# Shaping a nanobody against methylmalonyl-CoA epimerase

The target is a bacterial methylmalonyl-CoA epimerase: MVKKVDHIAIAVKDIEQATTFYKQLGLDVSAVEEVPDQKVRVAFIPIGETHIELVEPMSKDSPISAFLEKRGEGLHHICLETDQIDHTVEHLQEQGVRMIDKSPRTGSRQTRIAFVHPKANAGVLTELVEHPDDKQSH

The starting binder is a nanobody: DVQLVESGGGLVQPGGSLRLSCAASESIEDAFYMAWYRQGPGEQRELVAVIFKFLPDRYADSVKGRFTISRDNAKNMVYLLMSNLRPEDTAVYYCNRDGEEPWGQGTQVTVSS

This is the structural model for those sequences.
């Protein structure tokens, strides 16, 4: 079952500049992290049980650079948390939903993830995530 | 319907290299992904590599570090550069757009000692 919005990822040209708005709202912004195998820099902004991810390309061959060129800065994807990702993915496929991932795969920090094709959700790239060891009171 | 034509297969010795090509009849720029699959004798078709519009490329574990997927949107071409080939890479290789039909005819890669 889908439980909550896990995160919202926003493609930006410059993380340091993009964090200004969130700091002005009084929010905490994490240190910038590099993710070289995805060719991006990331900052996290916790808000309750969810967070904003600001994603900046590290190089012109980053997929985030392609996004910025075609669409500019803006919403890259949303991520929804499920406690039963195998069931959720299977159920969506049985309903004829176009999936990018037809079975879950390993994500960061031992998560399991699956992407839904953007045509299935009004052009919005949607990620499903299941967190490990589901003792997830905050 | 998008027509996909694979080429570049052939017979190669273990450790060799091949570059596969996939020509698309329509623009590939708007596809969310292009992918290479392969099917060995008596096996099911399996994913080899994916190039996404807005996500990092993906590879099957068995080919990571040896294969590279790429695209040329201006030519409507997708490529698979295959290095350090092994006998288990022997298969018919298929290009695909967004997981949709139709599939192309495929191109045979044979790696034999």
């Amino acid at each position: 079952m889908v439980k909550k919005v896990d995160h919202i990822a926003i493609a930006v040209k410059d993380i340091e500049q993009a964090t200004t708005f969130y700091k002005q709202l009084g929010l905490d912004v994490s240190a910038v992290e590099e993710v070289p195998d995805q060719k991006v820099r990331v900052a996290f902004i916790p808000i309750g049980e969810t967070h904003i991810e600001l994603v900046e390309p590290m190089s012109k061959d980053s997929p985030i650079s392609a996004f910025l060129e075609k669409r500019g800065e803006g919403l890259h994807h949303i991520c929804l948390e499920t406690d039963q990702i195998d069931h959720t993915v299977e159920h969506l496929q049985e309903q004829g939903v176009r999936m990018i991932d037809k079975s879950p795969r390993t994500g960061s920090r031992q998560t399991r993830i699956a992407f839904v094709h953007p045509k299935a959700n009004a052009g919005v790239l949607t990620e499903l995530v299941e967190h490990p060891d589901d003792k997830q009171s905050h | 319907d998008v027509q996909l034509v694979e080429s570049g297969g052939g017979l190669v010795q273990p450790g060799g290299s091949l570059r596969l090509s996939c020509a698309a009849s329509e623009s590939i720029e708007d596809a969310f992904y292009m992918a290479w699959y392969r099917q060995g004798p008596g096996e099911q078709r399996e994913l080899v590599a994916v190039i996404f519009k807005f996500l990092p490329d993906r590879y099957a574990d068995s080919v990571k570090g040896r294969f590279t997927i790429s695209r040329d949107n201006a030519k409507n071409m997708v490529y698979l550069l295959m290095s350090n080939l092994r006998p288990e890479d022997t298969a018919v290789y298929y290009c695909n757009r967004d997981g949709e039909e139709p599939w192309g005819q495929g191109t045979q890669v044979t790696v034999s000692s």

Residues are numbered sequentially along each chain, without an antibody numbering scheme. All structures and binding outcomes here are computer predictions, and none has been measured.

The target site combines a largely hydrophobic patch (I100, F115, H117, P118, L125), a helical stretch (P63 to R71) and a run rich in charged residues (R98 to R105).

The binder starts with F32 and Y33 of CDR1, and F52 and L55 of CDR2, against the patch. Its F54 and P56 meet the helical stretch, while its E29, R58 and E100 form salt bridges with target K70, D101 and R98, respectively. Every change is made to the binder, and each variant is built on and compared with the running best.

## F32→W and L55→I

What happens with a larger ring in CDR1 and a differently branched side chain in CDR2? The modelled interaction gets weaker, so the starting design stays. Binder F32 rests against target I100, H117, P118 and L125, and binder L55 against target F115 and L125. The variant cannot be placed reliably, and neither change can be singled out.

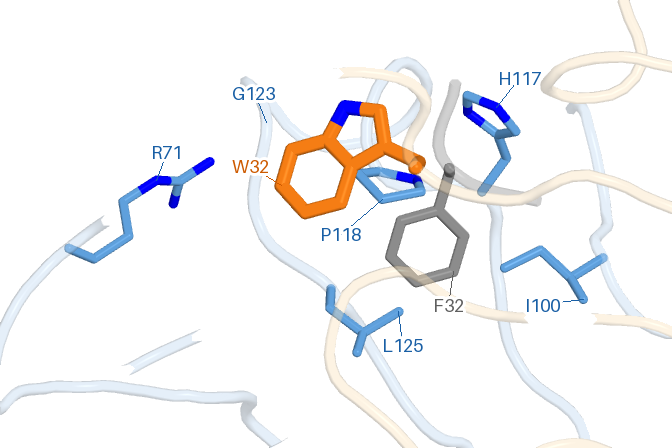
F32→W is shown near target I100, H117, P118 and L125, with the old side chain gray, the new one orange and target residues blue. The close-ups each come from a single predicted structure, whose polar contacts are dashed; only those that persist from model to model count as bonds in the text.

## L55→I and G99→N

How does L55→I fare alongside G99→N in CDR3? This pair comes out behind in the prediction and is dropped. Binder G99 has no stable contact to lose, although replacing glycine can restrict a loop. With the variant's placement uncertain, the contacts offer no explanation.

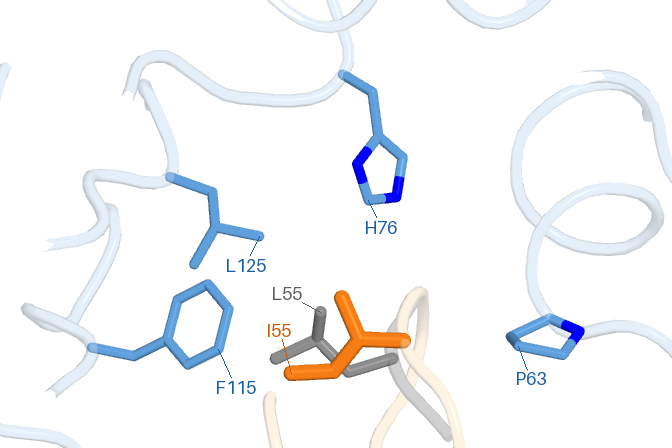
L55→I appears beside target P63, H76, F115 and L125.

## F32→W

What does tryptophan at 32 do alone? It is predicted to be deleterious, and phenylalanine stays. No dependable complex emerges. The larger ring may be hard to fit against the target's hydrophobic patch, given the binder residues around it at this stage.

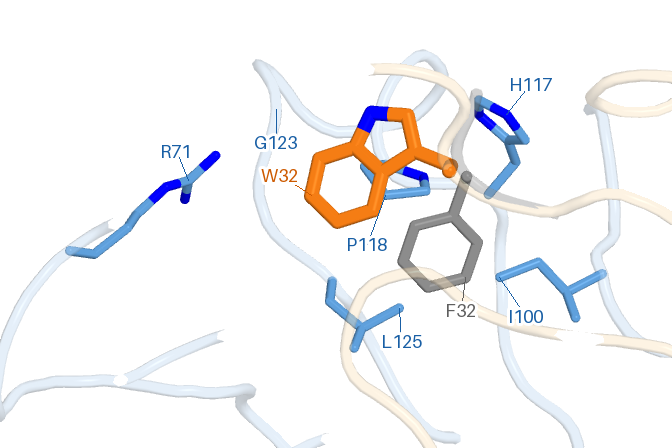
F32→W is drawn among target R71, I100, H117, P118 and L125.

## F52→N

What if a small polar amide replaces the ring at 52 in CDR2? The modelled interaction gets stronger, and F52→N enters the running best. Phenylalanine lies against target I100, whereas asparagine only grazes it. Reduced contact does not itself explain a gain, but the smaller residue may give its neighbours room to settle.

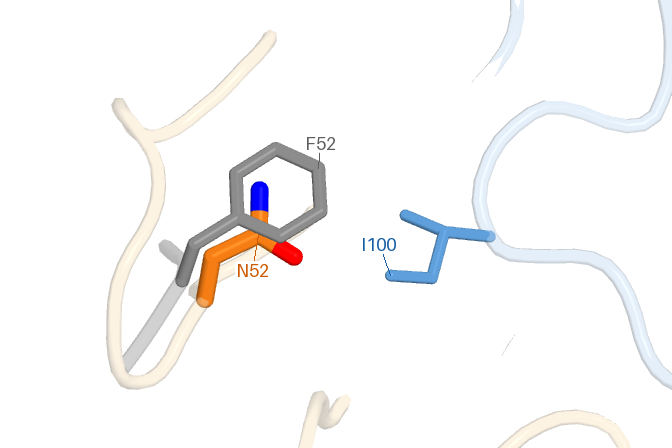
F52→N is shown next to target I100.

## F32→M and F54→D

Can methionine at 32 and aspartate at 54 take over from two rings? The variant falls far behind in the prediction and is discarded. In the running best, binder F32 touches target H117 and P118. Binder F54 nestles against target A66, F67, K70 and R71, with a backbone hydrogen bond to target H76.

The new contacts are uncertain. Burying a charge at 54 could be costly, but either change may be responsible.

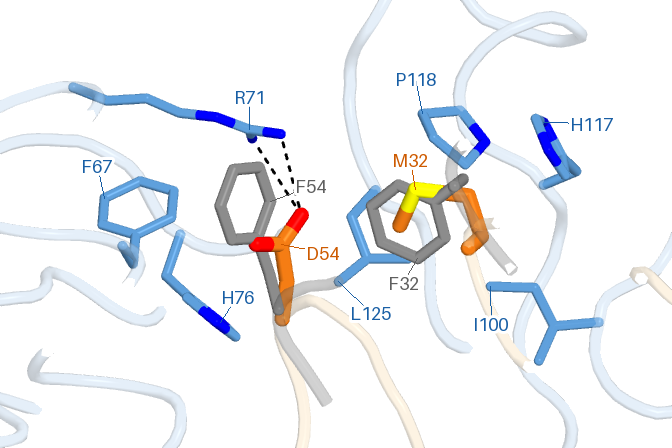
F54→D and F32→M appear with target F67, R71, H76, H117 and P118.

## P56→V

How does CDR2 respond to valine in place of proline? Predicted binding is much weaker, so P56 remains. Proline sits against target P63, and the variant has no trustworthy placement. Valine branches close to the backbone, which may suit this part of the loop poorly.

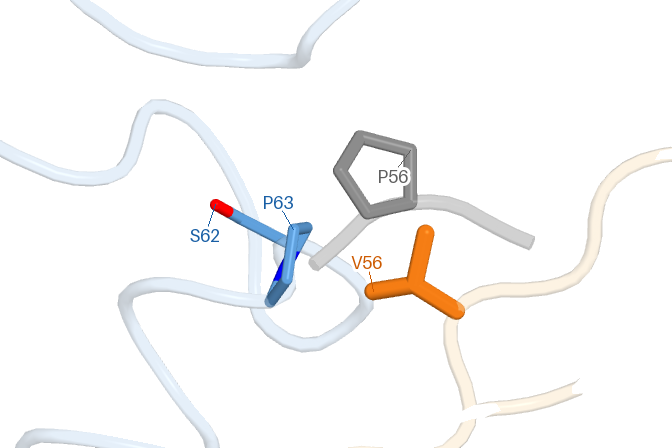
P56→V is overlaid on the earlier design's pose, near target S62 and P63.

## Y33→W and R58→Q

What comes of enlarging the ring at 33 while removing the charge at 58? The combination is predicted to be strongly deleterious and is set aside. Binder Y33 leans on target I100, while binder R58 forms a salt bridge with target D101 and lies against the like-charged R105. Glutamine cannot keep that salt bridge, but without a reliable structure or separate changes, the cause stays open.

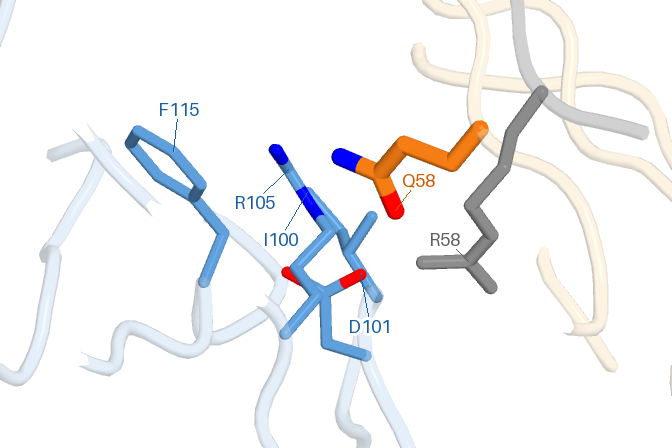
R58→Q is shown with target I100, D101, R105 and F115.

## Y33→D

What about a short acidic residue at 33? The modelled interaction weakens sharply, and tyrosine is retained. The variant finds no convincing position on the target. A likely reason is that aspartate makes a poor partner for the hydrocarbon side chain of target I100, which tyrosine covers.

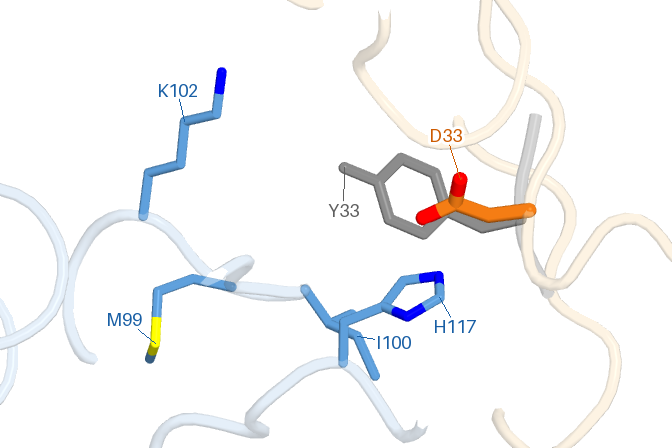
Y33→D appears near target M99, I100, K102 and H117.

## F54→I

Does it matter whether the hydrophobic residue at 54 is aromatic? Isoleucine comes out far behind in the prediction, so F54 stays. Its replacement's contacts cannot be trusted, but the result suggests that hydrophobicity alone is insufficient. The target surface from A66 to R71 may need the reach and flat face of a ring.

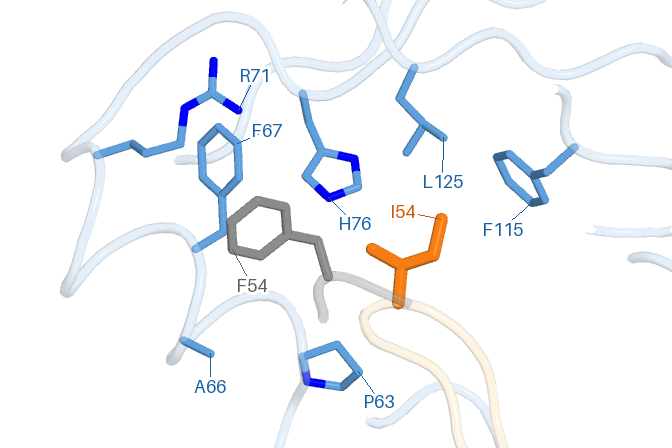
F54→I is drawn among target A66, F67, R71 and H76.

## L55→I

What does L55→I do alone, now that the binder carries N52? The modelled interaction gets much stronger, making this the running best. Leucine touches target I100, F115 and L125, and isoleucine keeps only I100 and F115. Nearby, binder P56 and D57 gain backbone hydrogen bonds to target R105, and binder R58 gains a hydrogen bond to the backbone of target S103.

Isoleucine favors an extended backbone and may align CDR2 with that stretch of the target. Its earlier losses come with a second change and with F52 still present.

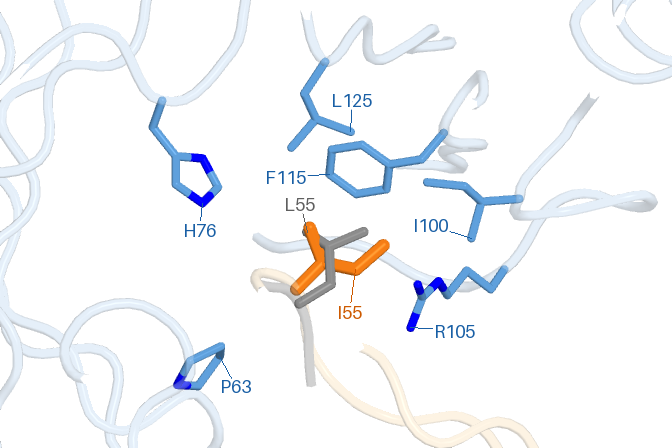
L55→I is shown with target I100, R105, F115 and L125.

## F32→W

How does tryptophan at 32 fare in a binder with N52 and I55? Here it is predicted to be beneficial, and it is carried forward. It keeps phenylalanine's contacts with target H117, P118 and L125 and gives up target I100. Since the same change loses in the starting design, the altered CDR2 presumably lets the broader ring sit more comfortably.

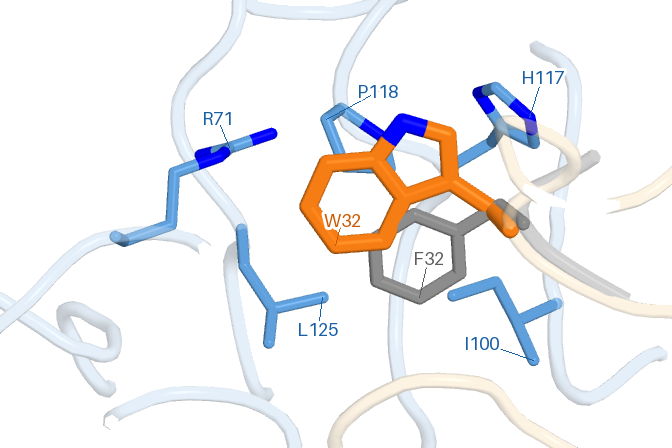
F32→W appears beside target I100, H117, P118 and L125.

## G99→N

What follows from adding an asparagine side chain at 99 in CDR3? The variant lands far behind in the prediction, and glycine stays. Where glycine makes no lasting contact, asparagine hydrogen bonds to the backbone of target M99 and presses against target K102. However, hydrogen bonds from binder Y37 to target K102 and from binder D98 to target H117 disappear. The new contacts may cost more than they return in this setting.

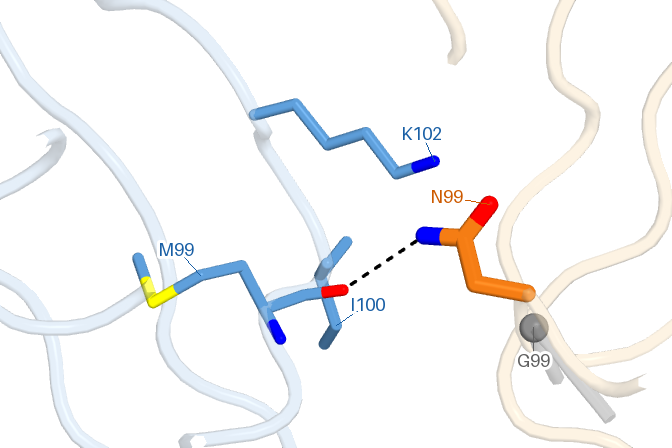
G99→N is shown near target M99, I100 and K102.

## I55→L

What if position 55 returns to leucine with W32 in place? Computed binding weakens, so I55 is kept. Leucine regains target L125, but the backbone hydrogen bonds from binder P56 and D57 to target R105 vanish, as does the bond from binder Y37 to target K102. This supports the idea that isoleucine helps by positioning its neighbours.

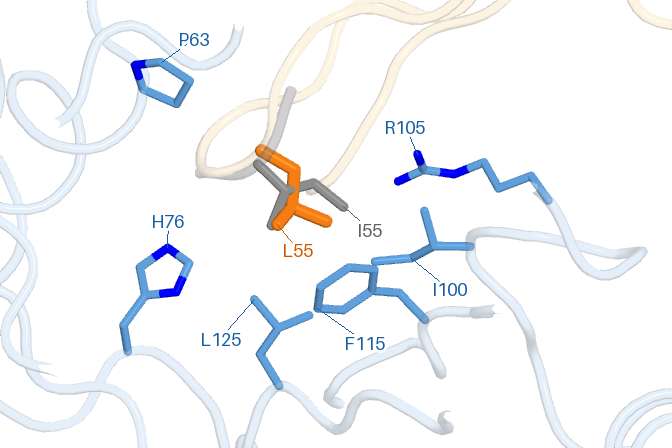
I55→L is drawn with target I100, R105, F115 and L125.

## P56→A and G99→N

How does alanine at 56 combine with asparagine at 99? The pair is predicted to be strongly deleterious and is not kept. Alanine preserves the backbone hydrogen bond to target R105 but loses proline's contacts with target Q38 and P63. Binder N99 only brushes target K102, and binder Y37 loses its bond to that lysine. G99→N alone is already costly, so alanine's share is unclear.

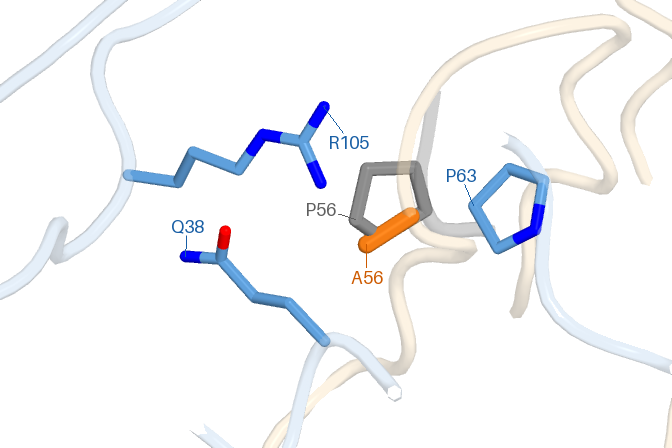
P56→A appears with target Q38, P63 and R105.

## K53→M

What is the effect of trading lysine for uncharged methionine at 53 in CDR2? The change is predicted to be neutral, and the running best keeps K53. Lysine skims target P63 and A66, while methionine rests on target K70, which also gains a salt bridge from binder D30. These added contacts bring no clear advantage, perhaps because they are exposed to water.

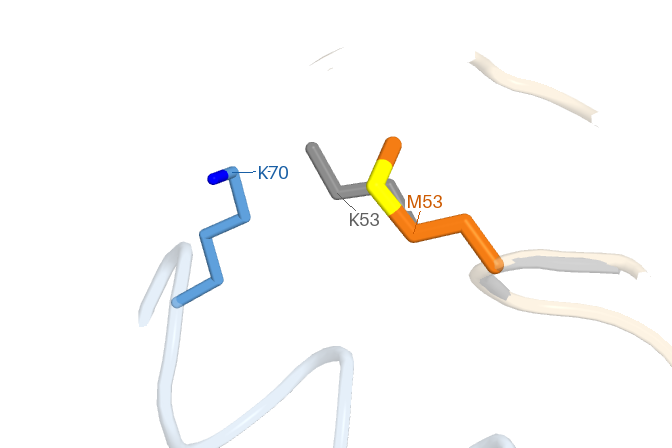
K53→M is shown beside target K70.

## I55→L and P56→V

What happens when neighbouring positions 55 and 56 become leucine and valine? The modelled interaction gets far weaker, and both changes are dropped. The running best uses these positions to reach target I100, F115, Q38, P63 and R105, while the variant cannot be placed with confidence. Each change has also lost alone, so both may contribute.

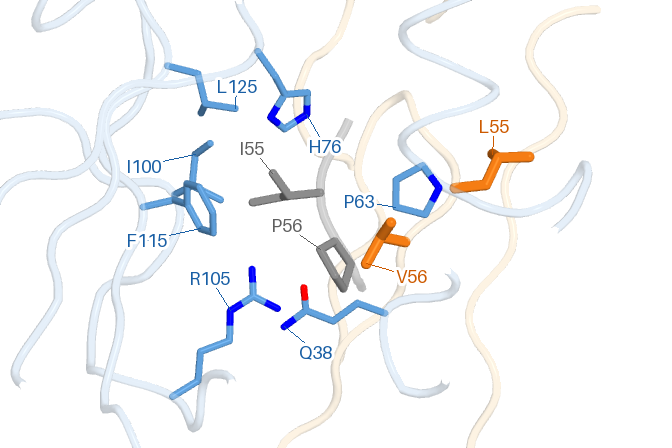
P56→V and I55→L are overlaid on the earlier design's pose, near target Q38, P63, I100, R105 and F115.

## P56→K

How does a long, charged lysine do at 56? It comes out about level in the prediction, so proline stays. Lysine gives up the contacts with target Q38 and P63 but holds the backbone hydrogen bond to target R105. Proline's ring therefore seems dispensable here, and the path of the backbone may matter more.

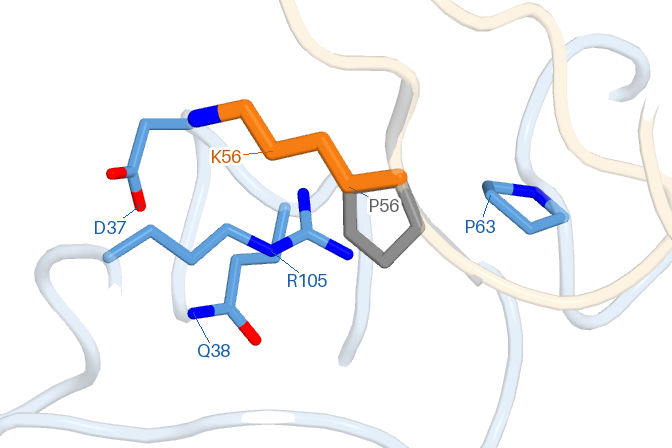
P56→K appears among target D37, Q38, P63 and R105.

## Y33→L and G99→N

What if asparagine at 99 arrives together with leucine at 33? The variant comes out ahead in the prediction and becomes the running best. Leucine keeps tyrosine's contact with target I100 but lets go of target H117. Binder N99 hydrogen bonds to the backbones of target M99 and I100 and lies against target K102. Binder E100 gains packing against target R98, while binder Y37 loses its bond to target K102.

The bond from binder D98 to target H117, lost with G99→N alone, survives here. The smaller leucine may make room for asparagine, although Y33→L is never tried by itself.

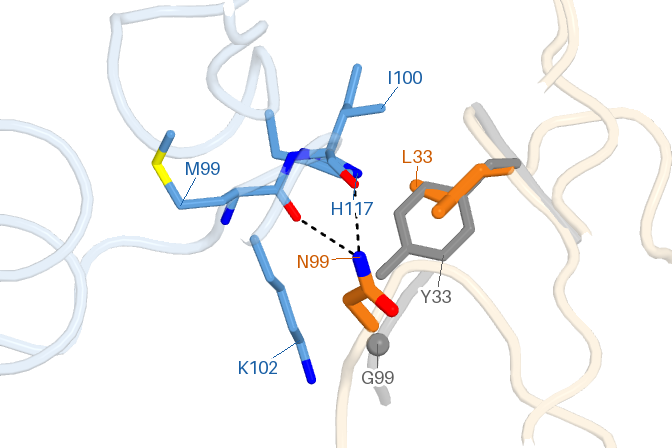
Y33→L and G99→N are shown with target M99, I100, K102 and H117.

## What this target wants from a binder

The best design overall carries F32→W, Y33→L, F52→N, L55→I and G99→N. Its interface is modelled with confidence, and its predicted binding is far stronger than that of the starting design.

Its sequence is: DVQLVESGGGLVQPGGSLRLSCAASESIEDAWLMAWYRQGPGEQRELVAVINKFIPDRYADSVKGRFTISRDNAKNMVYLLMSNLRPEDTAVYYCNRDNEEPWGQGTQVTVSS

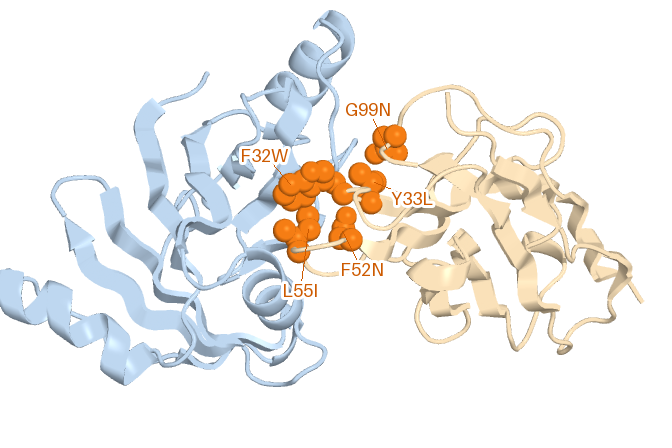
The whole final complex shows the target in pale blue and the binder in pale orange, with side chains that differ from the start as orange spheres.

The predictions favor a hydrophobic center with well-matched shapes. On the binder, that means an aromatic ring at 54 against the target's helical stretch, isoleucine at 55 against target I100 and F115, and a hydrophobic residue at 33 over target I100. With the small N52 and I55 in place, they prefer tryptophan at 32 against target H117, P118 and L125.

Around that center, they favor hydrogen bonds from binder residues 56 to 58 to target S103 through R105, and from binder D98 to target H117. Asparagine at binder 99, reaching the target backbone, is favored only alongside L33. The salt bridges from binder E29, R58 and E100 persist, though none is tested in isolation.

They disfavor aspartate at binder 33, loss of the ring at 54, valine at 56, and asparagine at 99 while Y33 remains. Extra contacts alone do not ensure stronger predicted binding, and a change that loses in one setting can be worth revisiting once its neighbours have changed.